Engineer: Which surface of the target does the binder cover?

Analyst: Mainly one helix and the loop after it, with a nearby strand, on a GCN5-related N-acetyltransferase from Methanohalobium. The binder is a nanobody that reaches this patch chiefly through its CDR3 loop. Every structure and outcome here is a computed prediction, and none is measured.

Engineer: I number both chains sequentially, without an antibody scheme.

The target is: MDSDIRIREATNVDLLSVRLLLSTCFLEMDDVAIDDFIVAETIDRTKIIGIAAEVNQNHPEIHTVAVHPNYRAKGIGSKLVRYILNRQPEQRERIYVHTVAPEFFNKLGFLRADEVYYRGYITMYYPLI

The starting nanobody, our first template, is: QVQLQESGGGLVQAGGSLRLSCAASGGISSIYAVGWFRQAPGKEREFVAASRVRGGSTYYADSVRGRFTISRDNAKNTVYLEMNSLKPEDTAVYYCAASDINPKRVNRLVLYGFWGQGTQVTVSS

The first step puts serine in place of Arg54, isoleucine in place of Pro103 and glutamate in place of Val110. Arg54 has no steady contact, Pro103 grazes target Asn86, and Val110 rests on target Leu85 and Tyr126. What happens?

Analyst: It scores below the template, with no reliable pose. A charge probably suits that hydrophobic patch poorly, though no mutation is isolated.

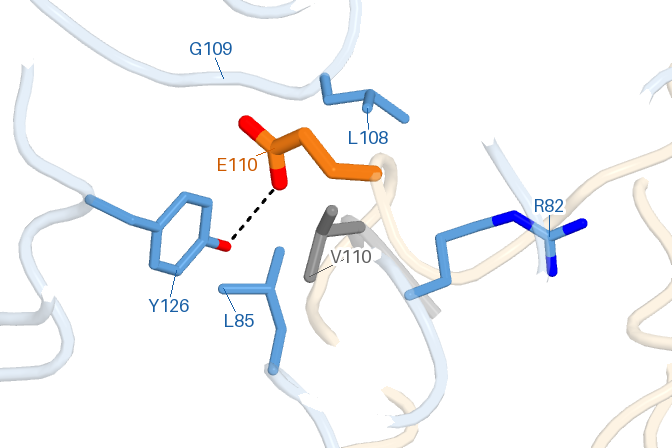
Glutamate in place of Val110 near target Leu85 and Tyr126, with the old side chain gray, the new orange and target residues blue. Here and below, any dashes link polar atoms that lie close in one sampled model; the text counts only contacts that most of the models share.

Engineer: What about serine in place of Asp100 and lysine in place of Arg105? Asp100 forms salt bridges with target Lys79 and Arg82, and Arg105 with target Glu90.

Analyst: A large predicted loss, and the pose becomes uncertain. Lysine keeps its charge but serine cannot form salt bridges, so I suspect position 100.

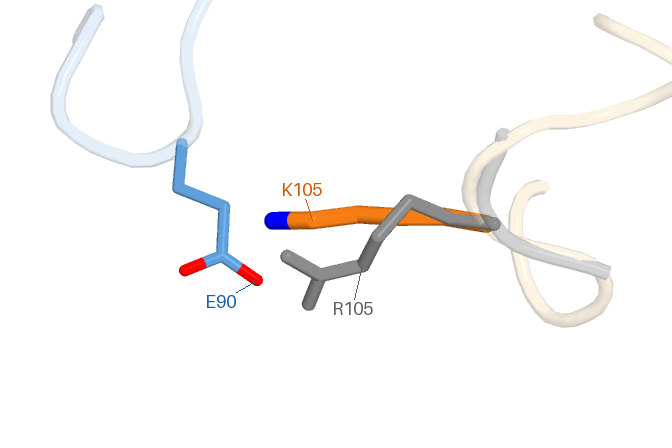
Lysine in place of Arg105, with target Glu90.

Engineer: In CDR1, take threonine in place of Ile28, which has no steady contact, and tyrosine in place of Ser30, which touches target Ser3.

Analyst: That scores above the template and replaces it. Thr28 brushes target Asp4 and Tyr30 finds no consistent partner, so the contacts leave the gain unexplained.

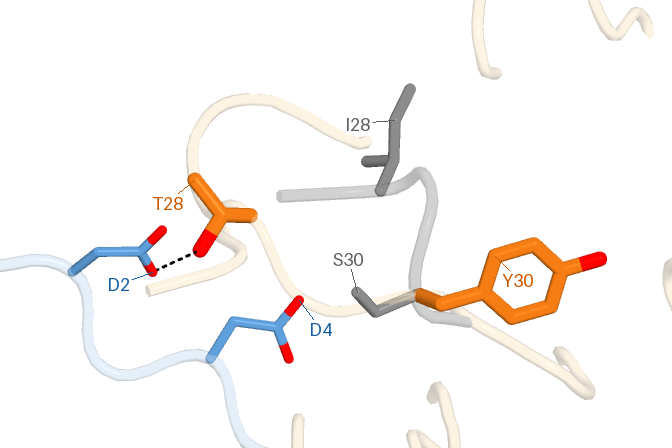
Threonine in place of Ile28 and tyrosine in place of Ser30, near target Asp2 and Asp4.

Engineer: Now glutamate in place of the salt-bridging Asp100, arginine in place of Pro103 and glutamine in place of Gly113. The latter two skim target Asn86 and Arg82, respectively.

Analyst: The variant falls far below the template and has no dependable pose. Glutamate's extra length may misplace the charge, or the other larger side chains may crowd the helix.

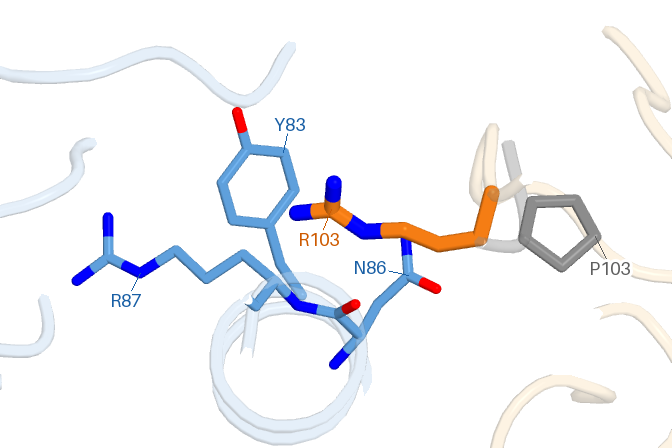
Arginine in place of Pro103, overlaid on the earlier pose near target Tyr83, Asn86 and Arg87.

Engineer: Consider serine in place of Arg54, aspartate in place of Asn102, tryptophan in place of Tyr112 and alanine in place of Gly113. Asn102 makes a backbone hydrogen bond to target Asn86, Gly113 skims target Arg82, and the others lack steady contacts.

Analyst: A predicted gain, and all four carry forward. Asp102 lightly touches target Tyr83 and Asn86, while Trp112 and Ala113 graze target Arg82. The binder's Lys104 gains a hydrogen bond to target Tyr83 and packs against it and Arg87. That may outweigh the contacts lost elsewhere, but no single mutation earns the credit.

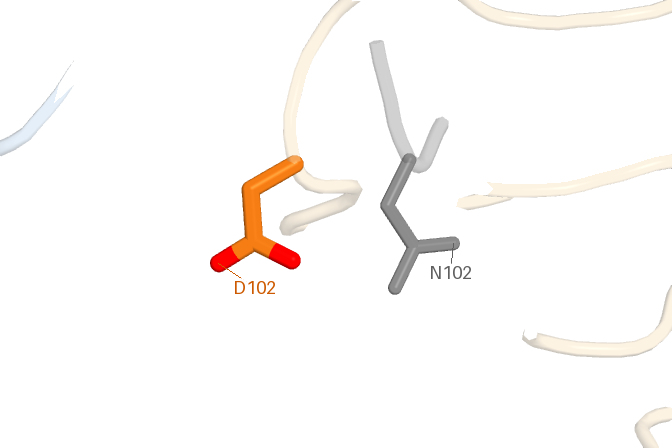
Aspartate in place of Asn102, with no target residue close enough to draw.

Engineer: Next come aspartate in place of Ile101, tyrosine in place of Arg108 and aspartate in place of Val110. On the target, Ile101 lies against Lys79, Arg82 and Tyr83, and Val110 against Arg82, Leu85 and Asn86. Arg108 hydrogen-bonds to the target backbone at Leu85, Asn86, Gln88 and Pro89.

Analyst: This scores far below the template, without a credible pose. Turning two hydrophobic contacts into charges is a likely cause, since burying carboxylates is costly.

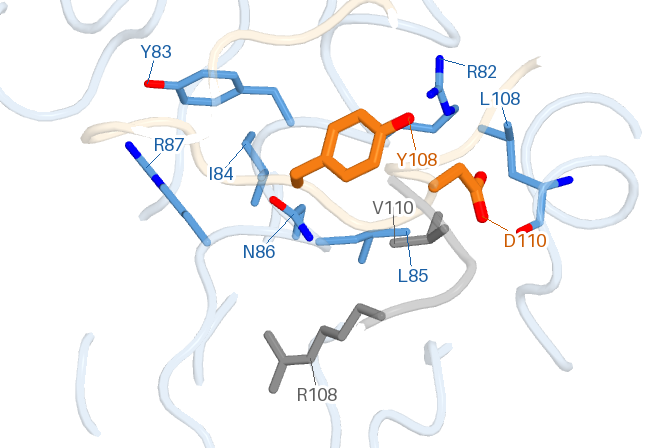
Tyrosine in place of Arg108 and aspartate in place of Val110, overlaid on the earlier pose near target Arg82, Leu85 and Asn86.

Engineer: And isoleucine in place of Ala33, which has no steady contact, with methionine in place of the hydrogen-bonding Arg108?

Analyst: The predicted loss is large, with no settled pose. Methionine cannot make arginine's bonds, but isoleucine could also disturb the nanobody's own loop packing.

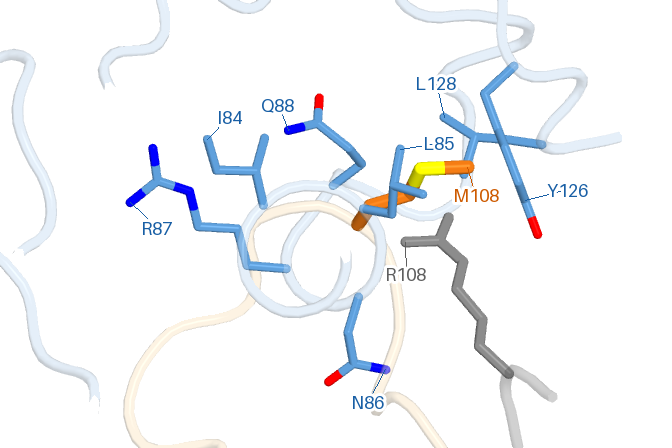
Methionine in place of Arg108, overlaid on the earlier pose near target Asn86, Gln88 and Leu128.

Engineer: Suppose asparagine goes in place of Arg108, methionine in place of Leu111 and arginine in place of Ala113. Leu111 packs against target Asn86 and makes a backbone hydrogen bond to target Arg82, which Ala113 grazes.

Analyst: It lands far below the template, and its placement is unclear. An arginine beside target Arg82 could be repelled, although the other mutations may contribute.

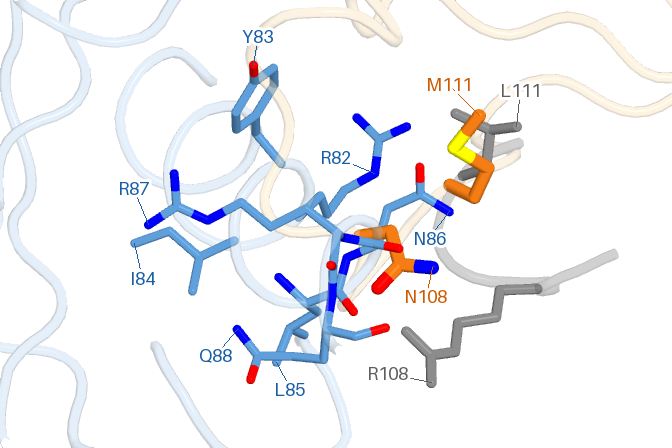
Asparagine in place of Arg108 and methionine in place of Leu111, overlaid on the earlier pose near target Arg82 and Asn86.

Engineer: How about serine in place of Thr28, leucine in place of Tyr30, lysine in place of Arg105 and phenylalanine in place of Leu111? In this template, Thr28 bonds to target Asp2's backbone and Tyr30 touches target Ile43. Arg105 contacts target Asn86 and Gln88 through Glu90, and Leu111 sits on target Asn86.

Analyst: A predicted loss. Lys105 forms a salt bridge with target Glu90 and Phe111 packs on target Leu85 and Asn86, but the pose shifts. The binder's Ile101 and Lys104 leave target Tyr83, and the CDR1 contacts fade. Perhaps the larger ring displaces the loop.

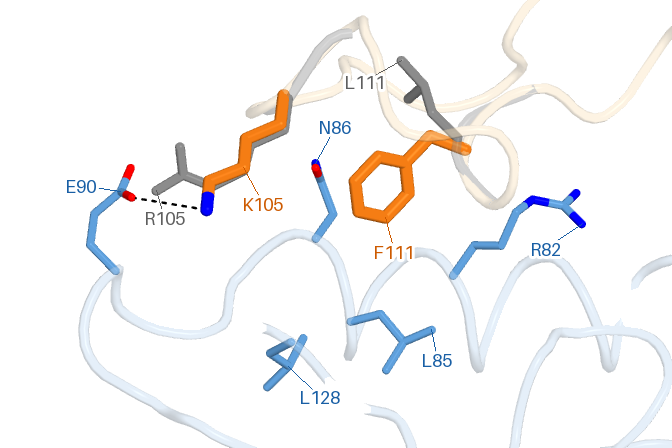
Lysine in place of Arg105 and phenylalanine in place of Leu111, near target Leu85, Asn86 and Glu90.

Engineer: Then serine in place of Tyr30, lysine in place of Arg108 and tyrosine in place of Leu111? The old residues touch target Ile43, the helix end and Asn86, respectively.

Analyst: The template scores above this variant, whose pose moves. Ser30 grazes target Asp4, while Lys108 and Tyr111 bond to the target backbone at Leu128 and Leu85, respectively. Those bonds apparently don't offset the losses, which include Asp100's salt bridge to target Lys79.

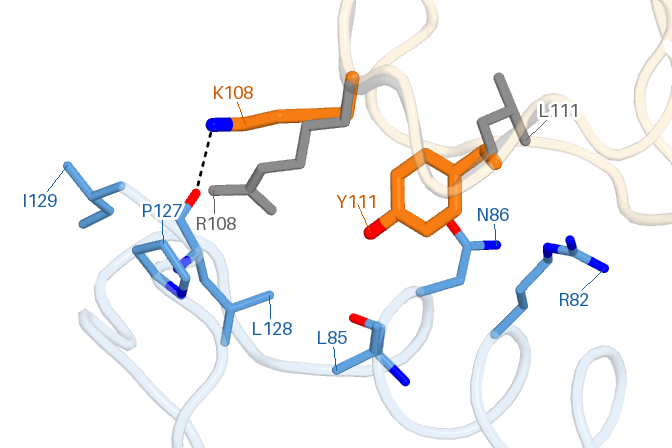
Lysine in place of Arg108 and tyrosine in place of Leu111, near target Leu85, Asn86 and Leu128.

Engineer: Take asparagine in place of Ser29, leucine in place of Ile101, methionine in place of Arg108 and isoleucine in place of Val110. Ser29 brushes target Asp2, and the rest lie along the target helix.

Analyst: A large predicted loss, with no trustworthy pose. Positions 101 and 110 stay hydrophobic, so their exact shape may matter, though four mutations blur the cause.

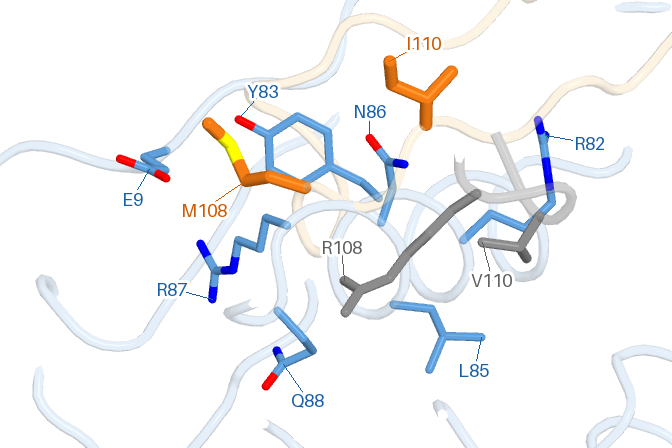
Methionine in place of Arg108 and isoleucine in place of Val110, overlaid on the earlier pose near target Arg82, Leu85 and Asn86.

Engineer: What of leucine in place of Asp102, which skims target Tyr83 and Asn86, and serine in place of Arg105, which reaches target Gln88 through Glu90?

Analyst: That scores far below the template. Leu102 makes the same light contacts, while Ser105 keeps only the backbone bond to target Asn86, and Lys104 loses its bond to target Tyr83. Serine is probably too short to reach the target loop.

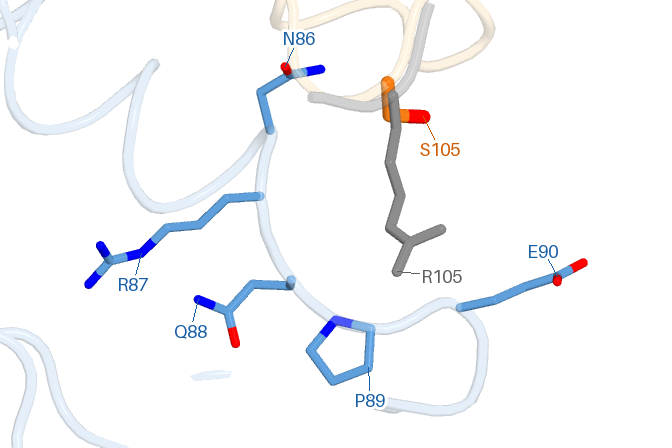
Serine in place of Arg105, near target Gln88, Pro89 and Glu90.

Engineer: And glutamine in place of Tyr30, on target Ile43, with threonine in place of Leu111, on target Asn86?

Analyst: Here the predicted loss is large. Gln30 packs against target Asp4 and Thr111 adds a hydrogen bond to target Asn86, yet Lys104 loses its packing on target Tyr83 and Asn86. A polar bond may be a poor trade for leucine's fit.

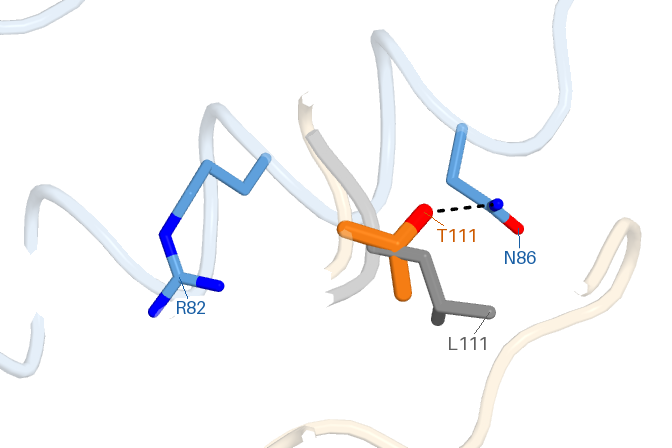
Threonine in place of Leu111, with target Arg82 and Asn86.

Engineer: Now valine in place of Pro103, methionine in place of Arg108 and proline in place of Leu109. Pro103 grazes target Asn86, Arg108 has its bonds to the target backbone, and Leu109 lacks steady contact.

Analyst: It scores above the template and takes over. Val103 still grazes target Asn86, Met108 only brushes target Tyr126 and Leu128, and Pro109 has no steady partner. The pose shifts, bringing Ile101 and Asp102 onto target Asn86 and Leu111 onto target Leu85. Proline may favor a useful loop shape. Arg108's bonds and the binder's hold on target Tyr83 appear dispensable here, so the earlier losses with Met108 may reflect its accompanying mutations.

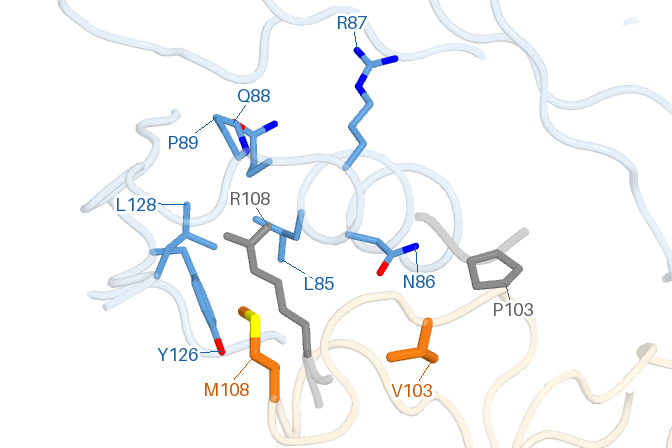
Methionine in place of Arg108 and valine in place of Pro103, near target Asn86, Tyr126 and Leu128.

Engineer: What about arginine in place of Ser54, leucine in place of Lys104 and tyrosine in place of Leu111? Ser54 has no steady contact, Lys104 packs and bonds at target Asn86, and Leu111 covers target Leu85 and Asn86.

Analyst: The result is far below the template, with no convincing pose. Altering two residues that meet target Asn86 plausibly unseats the loop.

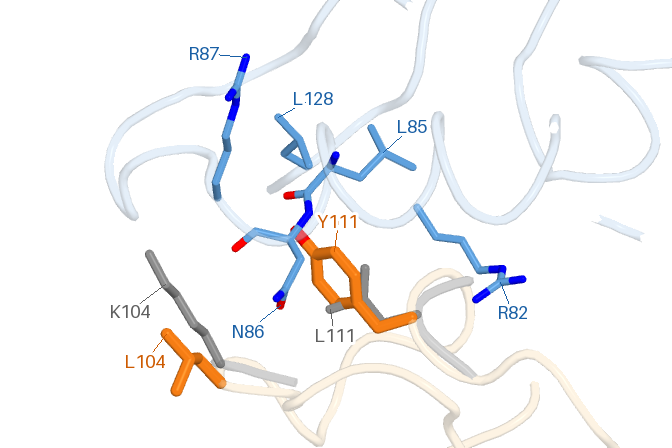
Tyrosine in place of Leu111 and leucine in place of Lys104, overlaid on the earlier pose near target Leu85 and Asn86.

Engineer: Which design comes out best?

Analyst: The one carrying Thr28, Tyr30, Ser54, Asp102, Val103, Met108, Pro109, Trp112 and Ala113. It scores far above the start, and its predicted interface is confident.

Its sequence is: QVQLQESGGGLVQAGGSLRLSCAASGGTSYIYAVGWFRQAPGKEREFVAASRVSGGSTYYADSVRGRFTISRDNAKNTVYLEMNSLKPEDTAVYYCAASDIDVKRVNMPVLWAFWGQGTQVTVSS

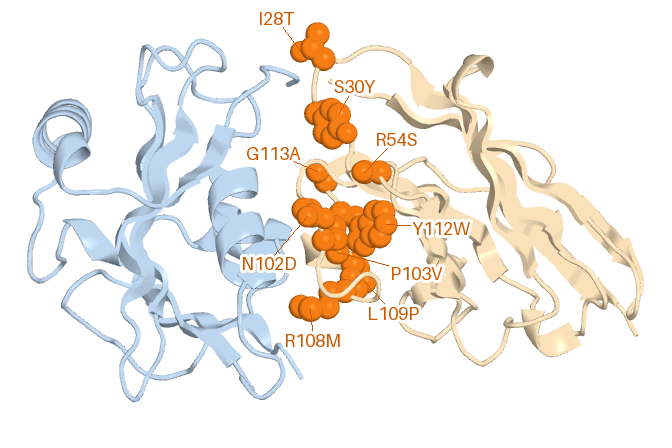
The final complex, with the target pale blue, the binder pale orange and the changed side chains as orange spheres.

Engineer: So what does this target want?

Analyst: The predictions favor a CDR3 fitted around target Asn86, with backbone hydrogen bonds from binder positions 102 and 104. They favor a short acid at 100 for target Arg82, and long basic residues at 104 and 105, the latter reaching target Glu90. Aliphatic side chains supply the packing: Ile101 against target Lys79, Arg82 and Asn86, Val110 against target Leu85 and Tyr126, and Leu111 against target Leu85 and Asn86.

They disfavor charges at 101 or 110, aromatic or polar replacements at 111, and long side chains at 113. Even conservative swaps at the core positions appear only in variants with predicted losses. Since every step combines mutations, each of these preferences remains an inference.